# A nanobody against the sensory transduction protein regX3

Target sequence: MNTVQQSVYVDGQKKEVTEKEFELLKLLIENKSVTMKKEYLFNTVWGSDSDSEIQTLTVHIKWLREKIEEEPKKPRHIITEWGVGYRFE

Starting nanobody: EVQLVESGGGLVQAGGSLRLSCVASGISLDNYVIAWYRQPPGNERDWVATIAGPIKLYADSVKGRFTVSRDNAKNTLYLQMNSLEPEDTATYYCWDGQEQIWGQGTLVTVSS

Predicted starting complex, target first:
């Protein structure tokens, strides 16, 4: 697993994230308050020709929540919009 | 009306430091996603850093050298730039992602 050194801070604490985690987080943040479709997020970060499956997105959302949410099981920033995708708040 | 005004640019020697300011009016920075971009001479704008609440993101080219911060009482975003290199020469802009508004820019020139 490749990580991007010192690119993400949460409350002043450095968080190590992979390149894909970083790209996904940045995309969500830049579209704060807009529900982003799962397919759009996946294709933008992994590419439309990727061999990866959409479950890769779900796993990365879990990893991001573990790193940026105060309570990952009760997210305040990365919100699931069931049947559609995710929204950053 | 939302406005962003950058300041603090200037000429600095390589290895030096500068702090840029972005003063916002018409919005409260507390709840907004605000970013710094830069446009090197003759090139397109490149993303530098983003602040969104407690979360800060940095481009690989500036990590460890630049720090973004916010002073909510002054409704001002800062970019502290340390260990400046000639390739950091650019016009620096702040950007509000919600209203999609740019400031007018402040020029930073880093001499060798």

The site on regX3 combined a strand (Ser7 to Val10), a helical face (Phe22, Leu25, Lys26, Ile29 and Glu30) and nearby residues including Asp11, Lys32, Ile68, His77 and Phe88. The binder's CDR2 formed backbone hydrogen bonds along that strand, while its CDR1 and framework Trp47 met the helix and the adjoining loop. Numbering is sequential along each chain, without an antibody scheme. Every structure and effect described here was computed, not measured.

## Trial 1: T50M and K56W

When T50M and K56W were introduced into CDR2, the predicted complex was about as tight as before. Met50 reached the target's Lys26, Ile29 and Glu30, and Trp56 lay against its Tyr9. However, binder Leu57 left target Val8, and a framework hydrogen bond disappeared, perhaps offsetting the gains. The starting design was kept.

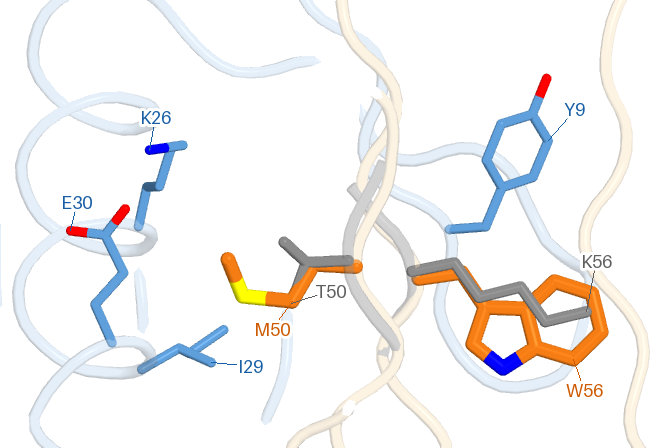
T50M and K56W, with old side chains in gray, new ones in orange, and target Tyr9, Lys26, Ile29 and Glu30 in blue. Here and below, any dashes link polar atoms that lie close in one sampled model; the description keeps to bonds found in a majority of the models.

## Trial 2: N31R, T50P and P54A

Following N31R, T50P and P54A, predicted affinity fell sharply below the starting design's. Binder positions 31 and 54 kept their backbone hydrogen bonds, although Ala54 leaned on target Asp11 instead of His77. Arg31 brought positive charge near target Lys32, and Pro50 may have strained the binder's strand, but the contacts alone did not explain the loss.

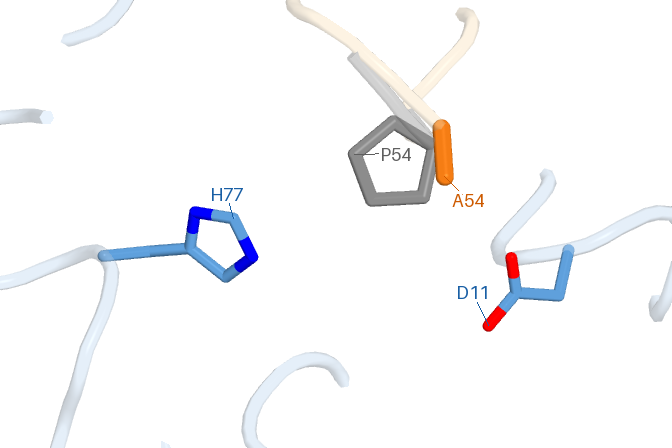
P54A beside target Asp11 and His77.

## Trial 3: A52K and I55T

The CDR2 pair A52K and I55T was predicted to impair binding severely, and no reliable complex emerged. Ala52 and Ile55 had both rested on the target's Ile29 and Phe88. A charge and a smaller polar side chain plausibly suited this hydrophobic patch poorly.

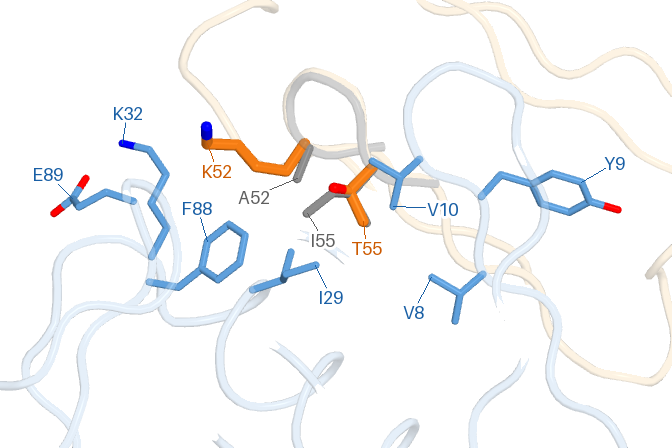
A52K and I55T near target Val10, Ile29, Lys32 and Phe88.

## Trial 4: V33T, A52L and K56I

Modeling suggested that, with V33T, A52L and K56I, the binder gained affinity. In CDR1, Thr33 retained valine's contact with target Ile29 and added a hydrogen bond to its backbone. Leu52 covered the target's Ile29 and Phe88, as alanine had, and extended to Lys32. Ile56, whose branched side chain favors strands, preserved the backbone bond to target Tyr9. Any of these could have helped, and all three were carried forward.

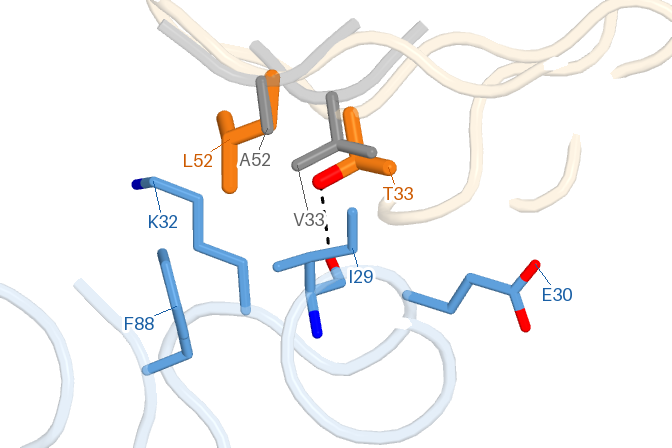
V33T and A52L with target Ile29, Glu30, Lys32 and Phe88.

## Trial 5: T33D, I55Y and Y58Q

The prediction for T33D, I55Y and Y58Q placed the variant far below the best design so far. Its position on the target was uncertain. Asp33 may have been repelled by target Glu30, Tyr55 may have been too bulky beside Phe88, and Gln58 lacked the ring that had lain against target Tyr9.

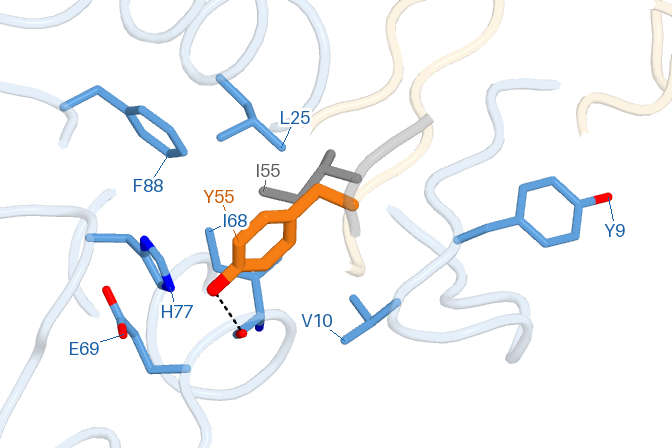
I55Y among target Val10, Leu25, Ile68, His77 and Phe88.

## Trial 6: L57Q and Q98K

With L57Q and Q98K, the modeled complex was weaker. Leu57 had nestled against the target's Phe22, Lys26 and Ile29. Gln57 hydrogen-bonded to the helix backbone but lost Ile29, possibly a poor exchange on a nonpolar surface. In CDR3, Lys98 gave up glutamine's contact with target Lys32, perhaps through charge repulsion.

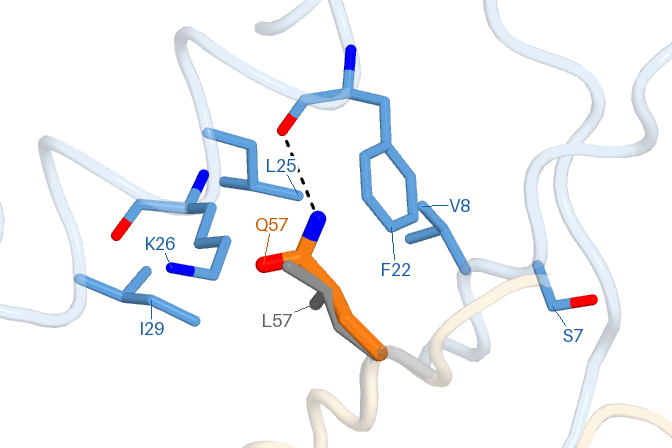
L57Q with target Val8, Phe22, Leu25, Lys26 and Ile29.

## Trial 7: G53Y and G97A

After G53Y and G97A, predicted affinity increased relative to the best design so far. In CDR3, Ala97 settled against target Glu30, which glycine had only grazed, and the binder's Thr33 and Thr50 also engaged that glutamate. Tyr53, like the CDR2 glycine before it, made no lasting contact. Replacing glycines may also have stiffened the loops. Both substitutions were retained.

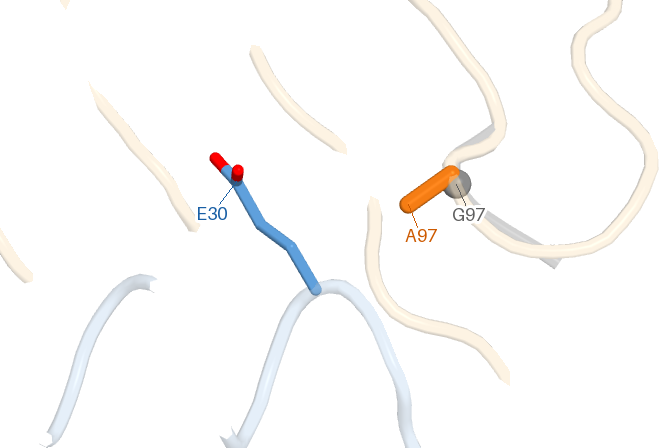
G97A beside target Glu30.

## Trial 8: P54V and A97M

P54V with A97M probably made little difference to predicted binding. Val54 kept proline's contacts with target Asp11, and Met97 kept alanine's with Glu30. Binder Tyr53 now met the target's Lys32, His77 and Phe88, but Thr33 and Thr50 let go of Glu30, an apparently even trade. The trial 7 design remained the best so far.

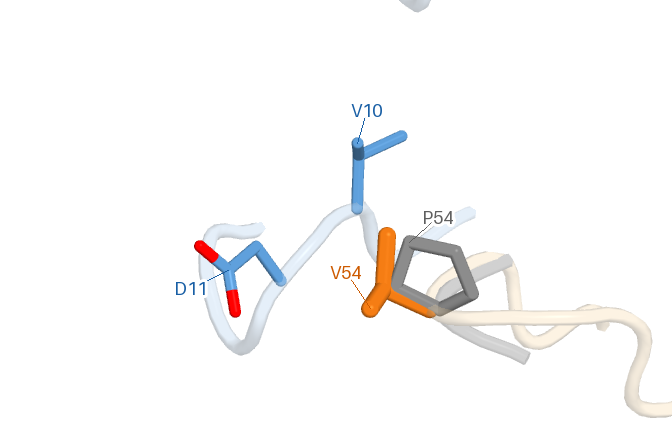
P54V near target Val10 and Asp11.

## Trial 9: T33H, L57Q and A97T

Modeling suggested that T33H, L57Q and A97T cost the binder much of its affinity, leaving no dependable binding arrangement. Gln57 had still allowed a defined complex in trial 6, so crowding by His33 near target Ile29, or by Thr97 near Glu30, may have added to the damage.

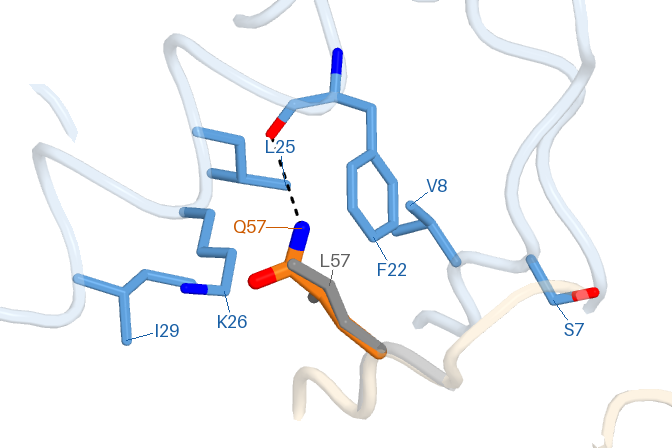
L57Q near target Val8, Phe22, Lys26 and Ile29.

## Trial 10: I55M, L57Y and A97M

I55M, L57Y and A97M together were predicted to bind far more weakly than the best design so far. The binder could not be placed with confidence. Since Met97 was tolerated in trial 8, suspicion fell on CDR2, where flexible Met55 and bulky Tyr57 may have fitted poorly between the target's strand and helix.

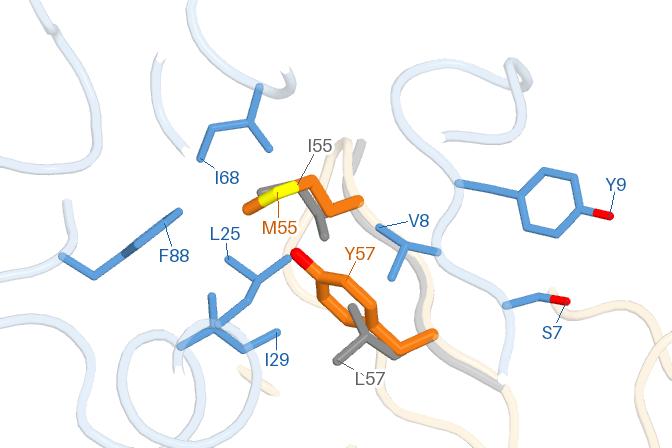
I55M and L57Y laid onto the earlier design's pose, near target Val8, Leu25, Ile29 and Phe88.

## Trial 11: T33V, I56S and Q98K

When T33V, I56S and Q98K were introduced, the predicted complex loosened. Val33 could not supply threonine's hydrogen bond to target Ile29, and the binder's Thr50 and Leu57 also slipped off that residue. Ser56 preserved the strand pairing, while Lys98 again found no stable partner.

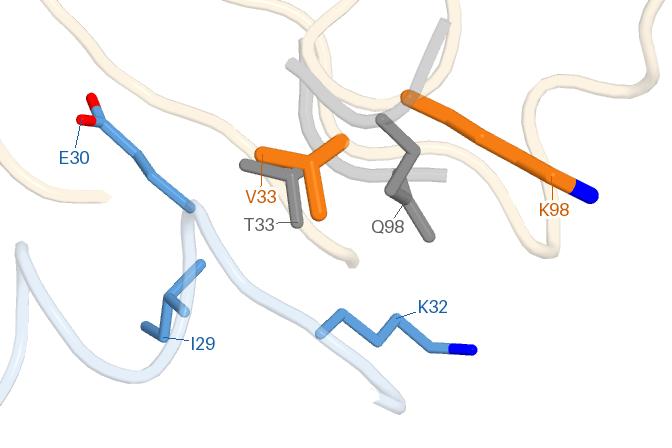
T33V and Q98K with target Ile29, Glu30 and Lys32.

## Trial 12: N31S, T33L and L57R

Following N31S, T33L and L57R, computed affinity decreased steeply, and no convincing complex formed. Leu33 removed the hydroxyl beside target Ile29. Arg57 put a long, charged side chain where leucine had fitted against the target's Val8 and Phe22. Ser31 seemed a less likely cause, since asparagine's bond to target Lys32 had involved backbone.

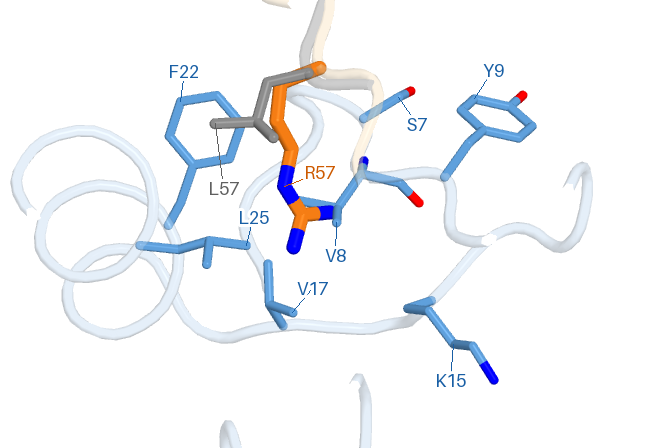
L57R laid onto the earlier design's pose, near target Val8, Lys15, Phe22 and Leu25.

## Trial 13: L52F and L57G

The expected effect of L52F and L57G was a large impairment. Phe52 shifted from target Ile29 toward Glu89, and Gly57, lacking a side chain, only brushed the surface leucine had covered. Binder Thr50 also lost Ile29, so exposure of this hydrophobic target residue was a plausible cause.

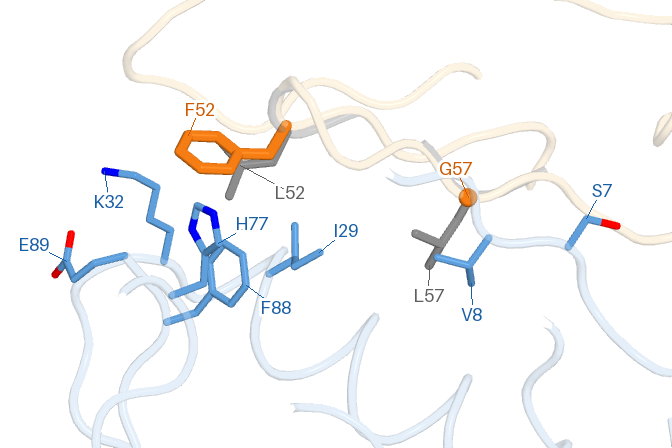
L52F and L57G with target Val8, Ile29, Lys32, Phe88 and Glu89.

## Trial 14: N31D, Y32E and P54K

Modeling suggested that N31D, Y32E and P54K raised the binder's affinity. Asp31 formed a salt bridge with target Lys32, and Lys54 formed one with target Asp11, both keeping the earlier backbone bonds. Binder position 32 stayed out of steady contact. Tyr53 engaged the target as contacts with Glu30 were shed, but a similar trade had brought no gain in trial 8, making the charge pairs the likelier explanation. All three substitutions were carried forward.

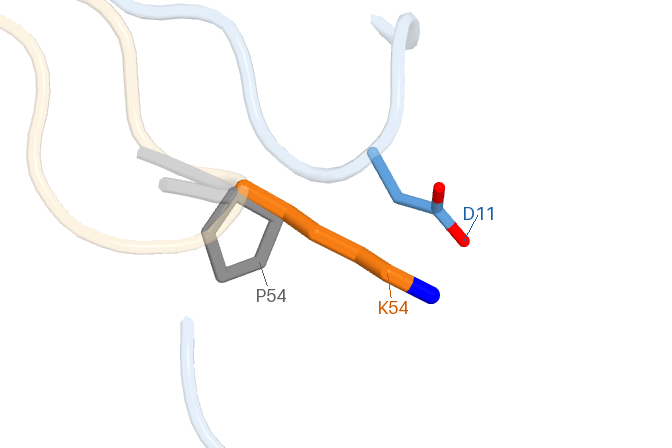
P54K beside target Asp11.

## Trial 15: L57D and Y58H

The prediction for L57D and Y58H fell far short of the best design so far, with no well-defined complex. Asp57 would have buried a charge against the target's Val8, Phe22 and Ile29, which is usually costly. His58 offered target Tyr9 a smaller, more polar ring.

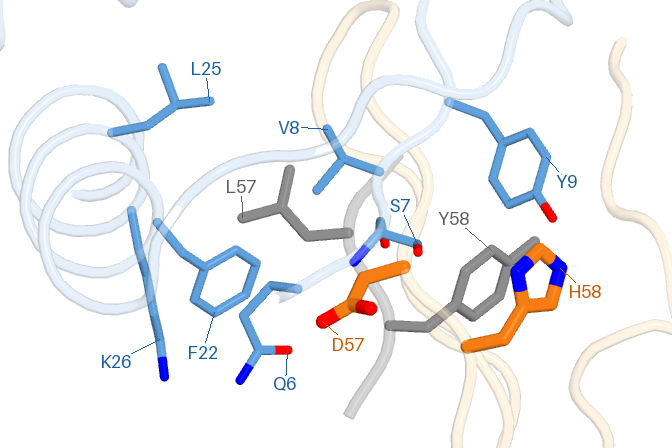
L57D and Y58H near target Val8, Tyr9, Phe22 and Lys26.

## Trial 16: I56W and A97K

With I56W and A97K, the modeled complex was much weaker. Trp56 kept the backbone bond and spread over the target's Tyr9, Asp11 and Gly12. Lys97 touched target Glu30 without forming a salt bridge, and binder Asp31 lost its bridge to Lys32. Trp56 had been tolerated in trial 1, which pointed tentatively to Lys97, although the surrounding sequence had since changed.

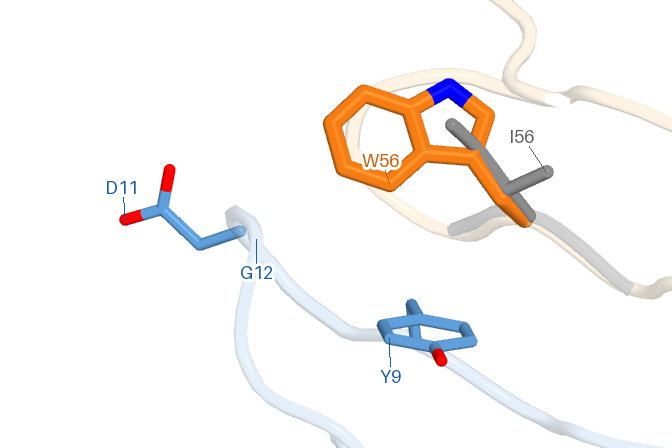
I56W with target Tyr9, Asp11 and Gly12.

## What this target wants from a binder

The best design overall came from trial 14 and combined N31D, Y32E, V33T, A52L, G53Y, P54K, K56I and G97A. It formed a confidently modeled interface and was predicted to bind far better than the start.

Final nanobody: EVQLVESGGGLVQAGGSLRLSCVASGISLDDETIAWYRQPPGNERDWVATILYKIILYADSVKGRFTVSRDNAKNTLYLQMNSLEPEDTATYYCWDAQEQIWGQGTLVTVSS

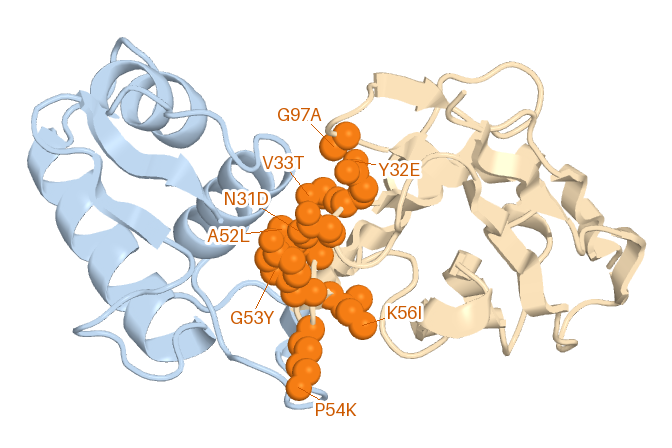
The whole final complex, with the target in pale blue, the binder in pale orange and side chains that differ from the start as orange spheres.

The predictions favored a CDR2 whose backbone at positions 54, 56 and 58 paired with the target's Asp11, Tyr9 and Ser7. They also favored moderately sized aliphatic side chains at the center: binder Leu52 on target Ile29 and Phe88, Ile55 on Phe88, and Leu57 on Val8, Phe22, Lys26 and Ile29. The binder's aromatic Trp47, Tyr53 and Tyr58 flanked this core.

Around it, the predictions favored Thr33 to hydrogen-bond with the target helix, a small Ala97 against target Glu30, and complementary charges: an acid at 31 for target Lys32 and a base at 54 for target Asp11.

They argued against replacing Ile55 or Leu57, since every variant that did so fared worse, and against large or acidic residues at 33 and positive charge at 31, 52, 97 or 98. Because substitutions always came in groups, these preferences for single positions remain inferences.